User: How can a small helical binder grip a protein surface that mixes exposed aromatic rings with charged side chains and the polar backbone of loops? The target is bacterial ribose 5-phosphate isomerase B.

Target sequence: MKIALGADFYGFELKEALKQHLLKKGIEVEDLGISDRTATTPYYETATVVAQRVGKQQAERGILVCGTGMGMAIIANKHPGVYAAVCENPNAAEKSRSINNSNILTLGGFITSPESALEIVDTWLKTEFTQGWEPSIQEWLQNSMHDIADLEKQQFGKE

Starting binder: SVAKKAAGFRAPDAFLQREIRRIREEKRAVGGPDIYLDSHERQMERILEATREVLARLEAELAQ

Computed backbone of the complex, before any changes:
């Protein structure tokens, strides 16, 4: 699994803690910035670079960190093929994977402690789409992704 | 402009100080060690330090 990482100024410290955690787990990481704790690259530039990697399937998943995580999700979700979710606890991370097939996790340095973030990320990484649902619900969830892809084409399509 | 960037970092300083104070109050209410609150306080302190460092750099540029 290859994960694209990004943060703005407010998310830098948390991103670095997550990067070390992922590397210890043997996960391939592409760190797309920022790389200096005082860099002023705005969150929407970093979000765009990571979202493009994930949306073009150049990375399997992404993790984005800003002050609240919400701006990261907003910008990432403007990219086709991206399903970004702000997750403030492990249950949200589990549901974002098992129900919504999230491929970008977002976190906020103002909201989430490093210790909580490790638990959230571990839950998000281990949870598969449709995991834990009854077979009829699993089928409905899988079919819903086709409808969502069609909606994406309608909203982001040419013309 | 350097002036607009500096203004953009002054407001976060006050916000970050308020949030750190709230975490410290929560720690007092817990009344003992709490790894989640301790690490979050430290993270917010590092963010505040970085904010002040950037602001000092920008203000030095303005003084030139």
């Amino acid at each position: 699994m290859k994960i694209a990482l990004g943060a703005d100024f407010y998310g830098f410290e948390l991103k670095e803690a997550l990067k070390q955690h992922l590397l210890k787990k043997g996960i391939e990481v592409e760190d797309l910035g920022i790389s200096d704790r005082t860099a002023t690259t705005p969150y929407y530039e970093t979000a765009t670079v990571v979202a493009q990697r994930v949306g073009k399937q150049q990375a399997e998943r992404g993790i984005l960190v800003c002050g609240t995580g919400m701006g990261m999700a907003i910008i990432a979700n403007k990219h086709p093929g991206v399903y970004a979710a702000v997750c403030e606890n492990p249950n949200a991370a589990e549901k974002s994977r098992s129900i919504n097939n999230s491929n970008i996790l977002t976190l906020g340095g103002f909201i989430t402690s490093p210790e909580s973030a490790l638990e959230i990320v571990d839950t998000w990484l281990k949870t598969e789409f449709t995991q834990g649902w009854e077979p009829s619900i699993q089928e409905w969830l899988q079919n819903s992704m086709h409808d969502i892809a069609d909606l994406e084409k309608q909203q982001f399509g040419k013309e | 402009s350097v002036a607009k960037k500096a203004a953009g970092f002054r407001a976060p300083d006050a916000f970050l100080q308020r949030e750190i104070r709230r975490i410290r109050e929560e720690k007092r209410a817990v009344g003992g060690p709490d790894i989640y609150l301790d690490s979050h306080e430290r993270q917010m302190e590092r963010i505040l330090e970085a904010t002040r460092e950037v602001l000092a750099r920008l203000e030095a540029e303005l003084a030139q």

Reply: It has to cover the rings while compensating any polar groups it takes away from water. Here two binder helices lie against the target's Phe9, Tyr10 and Phe110 and the surrounding surface. All the structures and binding outcomes we discuss are computed, not measured.

User: The first round is His40Arg/Gln43Met/Ala50Trp. What happens?

Reply: On the binder's second helix, His40 hydrogen-bonds to the target backbone at Gly109 and Phe110, Gln43 does so at Gly109 and Thr112, and Ala50 rests against target Phe9 and Arg37. Predicted affinity falls, so the start remains the working design. No reliable bound arrangement emerges, and no single edit can be blamed.

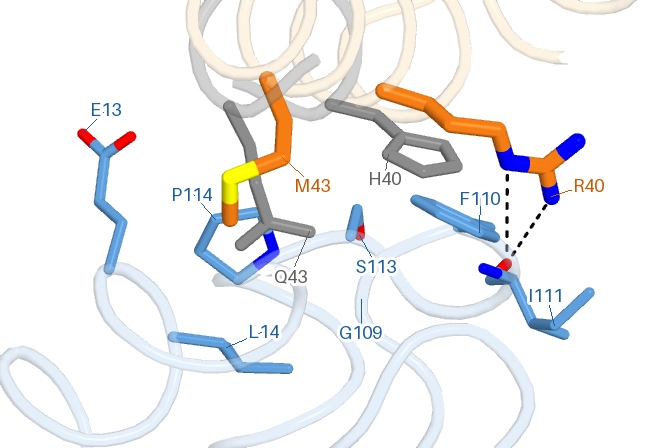
His40Arg and Gln43Met near target Gly109, Phe110 and Pro114, with old side chains gray, new ones orange and target residues blue. These views use one predicted model apiece and draw its polar contacts as dashes; some don't hold up in repeat predictions, and the text doesn't count them.

User: What about Gln43Leu alone, giving up those hydrogen bonds to target Gly109 and Thr112?

Reply: Predicted affinity rises, and the edit joins the working design. Leucine keeps glutamine's contact with target Pro114 and also nestles against Glu13, Leu14 and Gly109. Nonpolar packing seems worth more here than the hydrogen bonds.

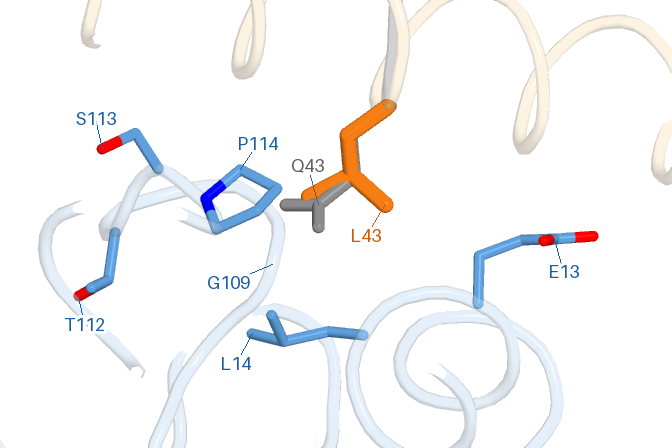
Gln43Leu among target Glu13, Leu14, Gly109 and Pro114.

User: How does Phe9Ile/Phe15Trp/Leu43Arg fare?

Reply: On the first helix, binder Phe9 touches the target's own Phe9 and Thr40, and binder Phe15 touches target Phe110; Leu43 occupies the niche just described. The calculation strongly disfavors this combination, and it is dropped. The binder cannot be placed with confidence. Arginine may suit that niche poorly, but either ring replacement could also be responsible.

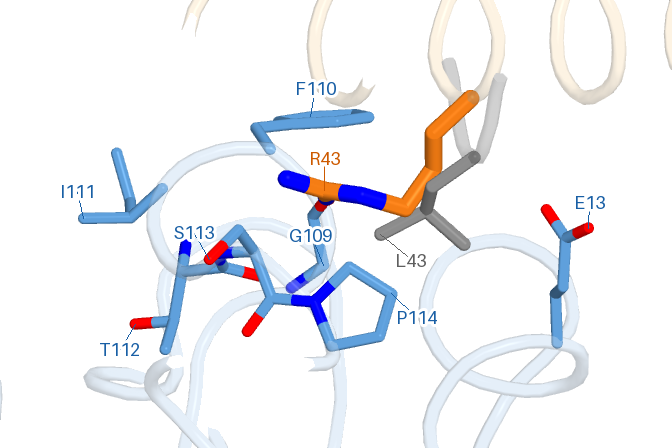
Leu43Arg near target Glu13, Gly109 and Pro114.

User: Binder Leu16 also leans on target Phe110. What does Leu16Val do?

Reply: Predicted affinity is far lower, so leucine stays. There is no dependable model of the new contacts. Valine is shorter and less comfortable in a helix, so lost reach or a less stable helix is plausible.

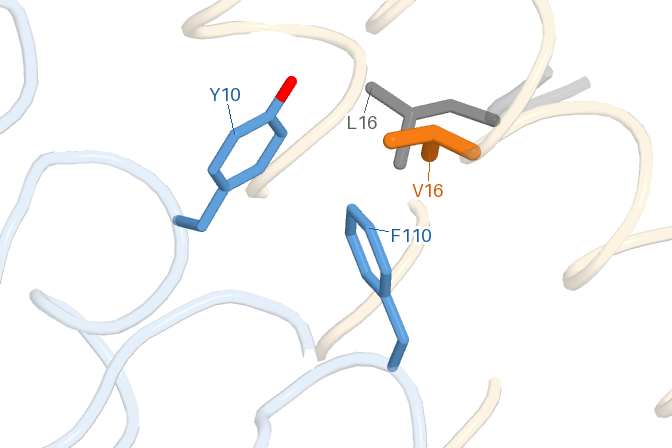
Leu16Val beside target Tyr10 and Phe110.

User: And Arg57Lys, where the arginine hydrogen-bonds to the backbone and side chain of target Thr38?

Reply: Predicted affinity is about the same, and the working design keeps arginine. Lysine only grazes that threonine, suggesting that these hydrogen bonds at the edge of the interface add little.

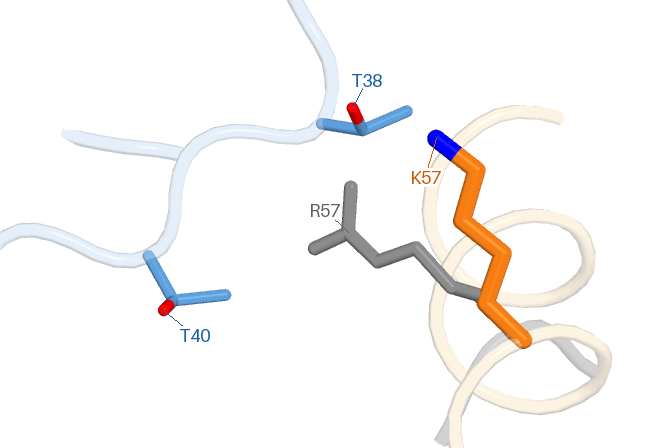
Arg57Lys near target Thr38 and Thr40.

User: Glu19Lys reverses a charge on the first helix, where the glutamate has no lasting target contact. Does it matter?

Reply: The variant is predicted to bind more tightly and is carried forward. Lysine just brushes target Phe110 in this model, which hardly explains the gain. A positive charge may better complement the target's overall acidity.

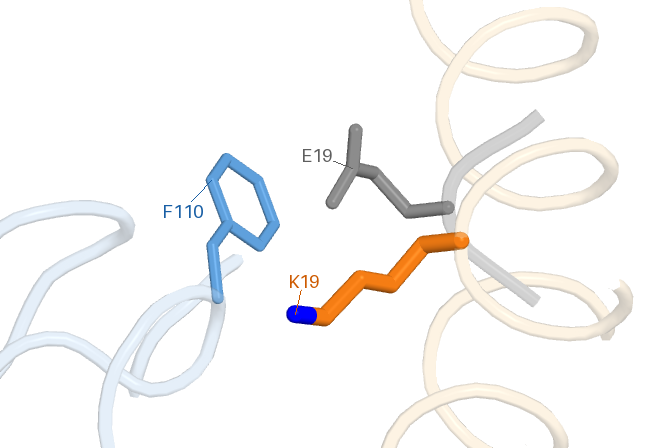
Glu19Lys beside target Phe110.

User: What comes of Lys4Ala/Pro12Met/Ala50Lys?

Reply: Binder Lys4 has no persistent partner, Pro12 sits against target Tyr10, and Ala50 against target Phe9 and Arg37. Predicted affinity increases greatly, and all three edits enter the working design.

Ala4 still has no partner, while Met12 spans target Tyr10 and Phe110. Lys50 lies along target Phe9, Glu13 and Arg37, forming a salt bridge with Glu13 and hydrogen bonds to the backbone of the other two. Some contacts go: binder Leu43 with target Leu14, binder Thr51 with target Phe9, and binder Glu49's salt bridge with target Arg37. Better ring coverage and the lysine's polar network could both help, but this round cannot separate them.

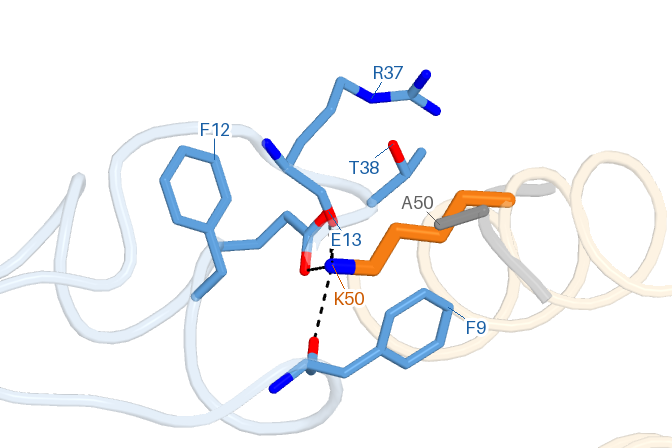
Ala50Lys among target Phe9, Glu13 and Arg37.

User: Binder Arg57 now only skims target Thr38. What about Arg57Gln?

Reply: Predicted affinity is essentially unchanged, and the edit is not kept. Glutamine makes no sustained contact, again suggesting that little depends on this position.

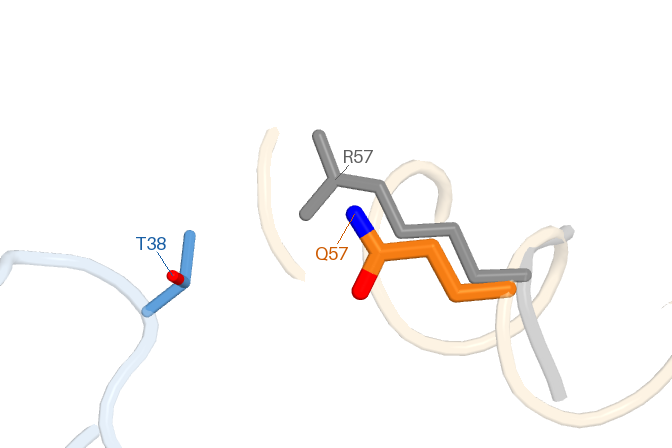
Arg57Gln near target Thr38.

User: Val54Tyr enlarges a side chain that touches target Phe9 and Thr38. What is the result?

Reply: It is predicted to bind more weakly, so valine remains. Tyrosine keeps target Phe9 but leaves Thr38, and binder Lys50 loses its backbone hydrogen bonds and its packing against target Glu13. The ring probably disturbs this lysine one helical turn away. New contacts elsewhere, including a salt bridge from binder Arg46 to target Glu13, apparently do not compensate.

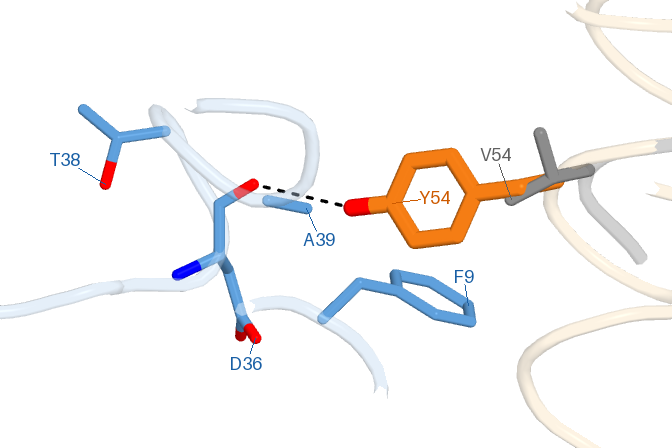
Val54Tyr near target Phe9 and Thr38.

User: What if Lys50Leu replaces that lysine, with its salt bridge and backbone hydrogen bonds?

Reply: Predicted affinity decreases, and Lys50 is retained. Leucine still touches target Phe9, Glu13 and Arg37 but cannot make the polar bonds, which likely explains the loss. Binder Arg46 pairs with target Glu13 but also comes near the like-charged target Arg37, and binder Leu16 slips off target Phe110.

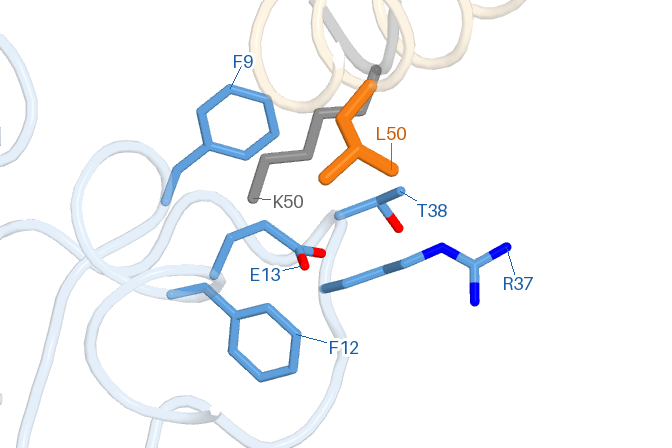
Lys50Leu among target Phe9, Glu13 and Arg37.

User: Met12Pro restores the starting residue where methionine spans target Tyr10 and Phe110. How does it compare?

Reply: Predicted affinity falls sharply, so methionine stays. Proline scarcely reaches target Tyr10 and misses Phe110; among other shifts, binder Glu53 loses its salt bridge to target Arg37. This reversal isolates Met12 as an important part of the earlier triple edit, probably because its long, flexible side chain covers both rings.

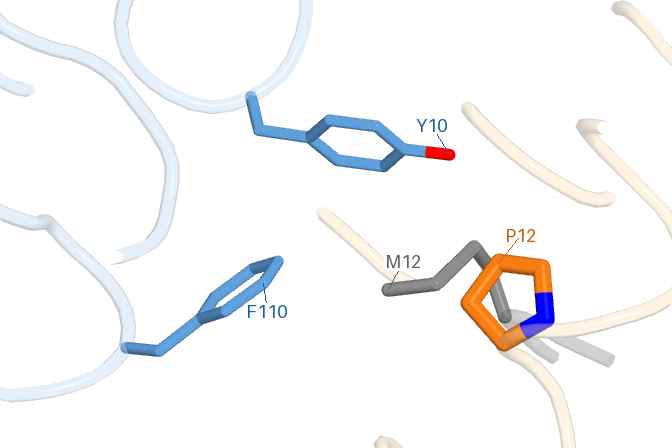
Met12Pro beside target Tyr10 and Phe110.

User: Binder Thr51 makes only glancing contact with target Phe9 and Tyr10. What does Thr51Leu bring?

Reply: Predicted affinity holds about level, and threonine is kept. Leucine does settle against both rings, and binder Lys50 gains contact with target Thr38, so the contacts alone do not explain the outcome.

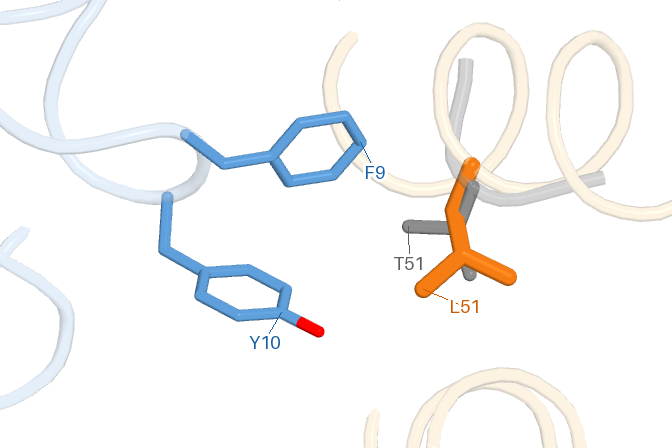
Thr51Leu beside target Phe9 and Tyr10.

User: And the same edit within Ile35Thr/Tyr36Leu/Thr51Leu?

Reply: Binder Ile35 touches target Glu115, while Tyr36 lies across target Glu115, Ser116 and Glu119, hydrogen-bonding to the last. The set is disfavored by the calculation and discarded. Thr35 loses contact, Leu36 reaches only target Glu115, and Leu51 meets both rings again. Binder Ser39 trades packing against target Pro114 for a hydrogen bond to Glu115. Since Thr51Leu alone is neutral, the cost probably comes from one or both of the other edits.

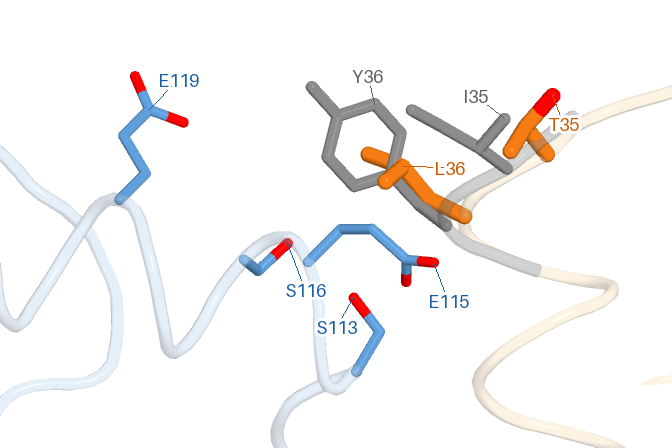
Tyr36Leu and Ile35Thr near target Glu115, Ser116 and Glu119.

User: What does His40Arg do on its own?

Reply: In the working design, His40 hydrogen-bonds to the backbone of target Gly109 and fits against Ile111, Thr112 and Ser113. The variant is predicted to bind far more weakly, so histidine remains. Arginine bonds to the backbone of target Phe110 instead and packs only against Ser113, while binder Ser39 gains a hydrogen bond to target Glu115. A long, charged chain seems to fit this loop less well than a ring.

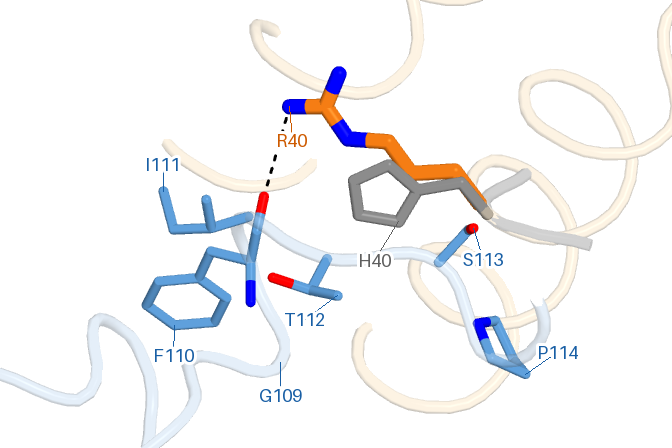
His40Arg along the target segment from Gly109 to Pro114.

User: Binder Lys5 lightly touches target Thr40. How about Lys5Glu?

Reply: The calculation shows no clear preference, and lysine stays. Glutamate touches that threonine just as lightly, so charge seems unimportant here.

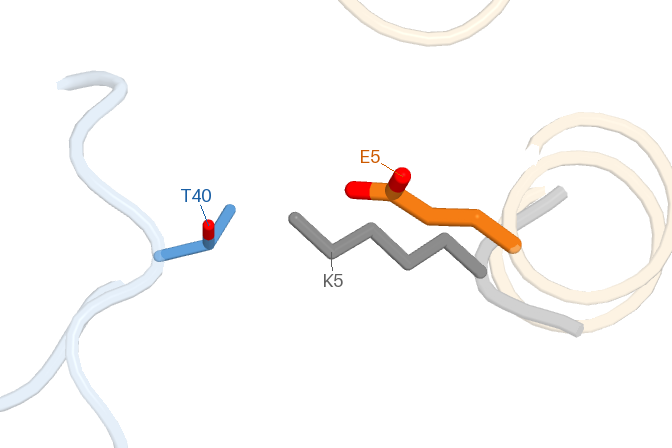
Lys5Glu near target Thr40.

User: And Lys5Arg, at that same faint contact?

Reply: Predicted affinity hardly moves, leaving the working design as it is. Arginine hydrogen-bonds to target Thr40, but an exposed bond may offer little over one with water.

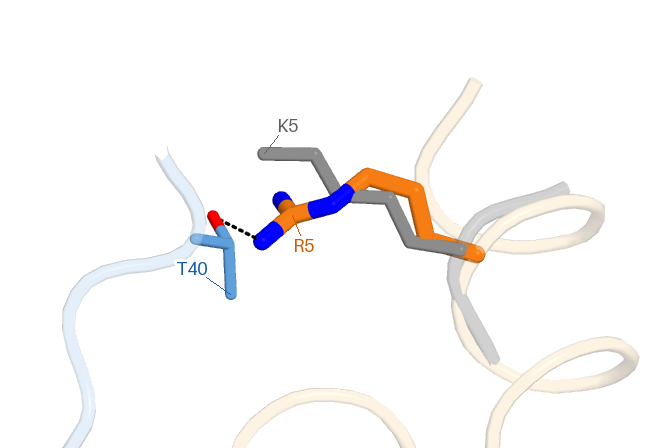
Lys5Arg near target Thr40.

User: What happens with His40Trp, where histidine holds the target loop from Gly109 to Ser113?

Reply: Predicted affinity is about equal, and histidine is retained. Tryptophan preserves the hydrogen bond to target Gly109 and lies along Phe110 through Pro114, although binder Leu16 loses contact with target Phe110. Taken with the arginine result, this suggests that an aromatic ring with a hydrogen-bond donor matters more than size.

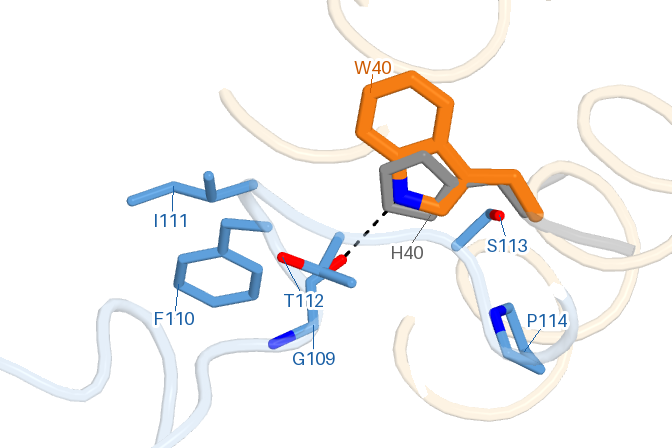
His40Trp along the target segment from Gly109 to Pro114.

User: Which design comes out best overall?

Reply: The one carrying Lys4Ala/Pro12Met/Glu19Lys/Gln43Leu/Ala50Lys: SVAAKAAGFRAMDAFLQRKIRRIREEKRAVGGPDIYLDSHERLMERILEKTREVLARLEAELAQ

Its predicted affinity is far higher than the starting binder's, and its interface is modelled with confidence. In this complex, binder Lys19 hydrogen-bonds to the backbone of target Phe110.

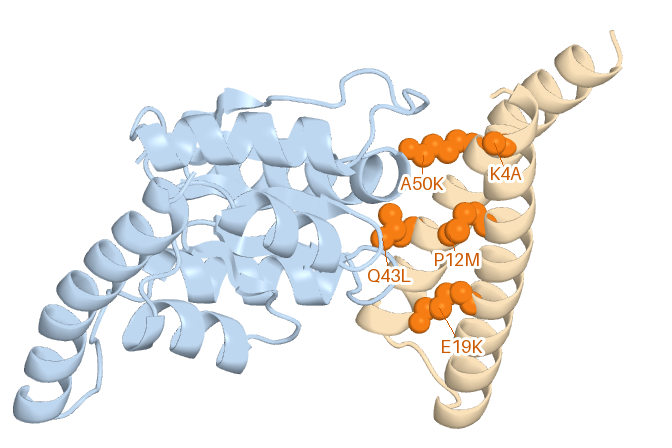
The whole final complex, with the target pale blue, the binder pale orange and side chains that differ from the start as orange spheres.

User: So what does this target want from a binder?

Reply: The predictions favor nonpolar side chains long enough to cover its rings: Met12 across target Tyr10 and Phe110, and Leu16 on target Phe110. Binder Phe9, Phe15, Met44 and Ile47 complete that cover, though none is tested alone. They also favor leucine at 43 beside target Pro114, and lysine over glutamate at 19.

The favored polar contacts come with close packing. Binder Lys50 reaches target Glu13 and nearby backbone, and histidine or tryptophan at 40 bonds to target Gly109. The binder's Ile35 and Tyr36 appear worth keeping as a pair against the target helix bearing Glu115 and Glu119.

The predictions argue against proline at 12, valine at 16, arginine at 40, leucine at 50 and tyrosine in place of the compact Val54. The substitutions tried at binder positions 5, 51 and 57 leave predicted affinity about level, even when they add contacts.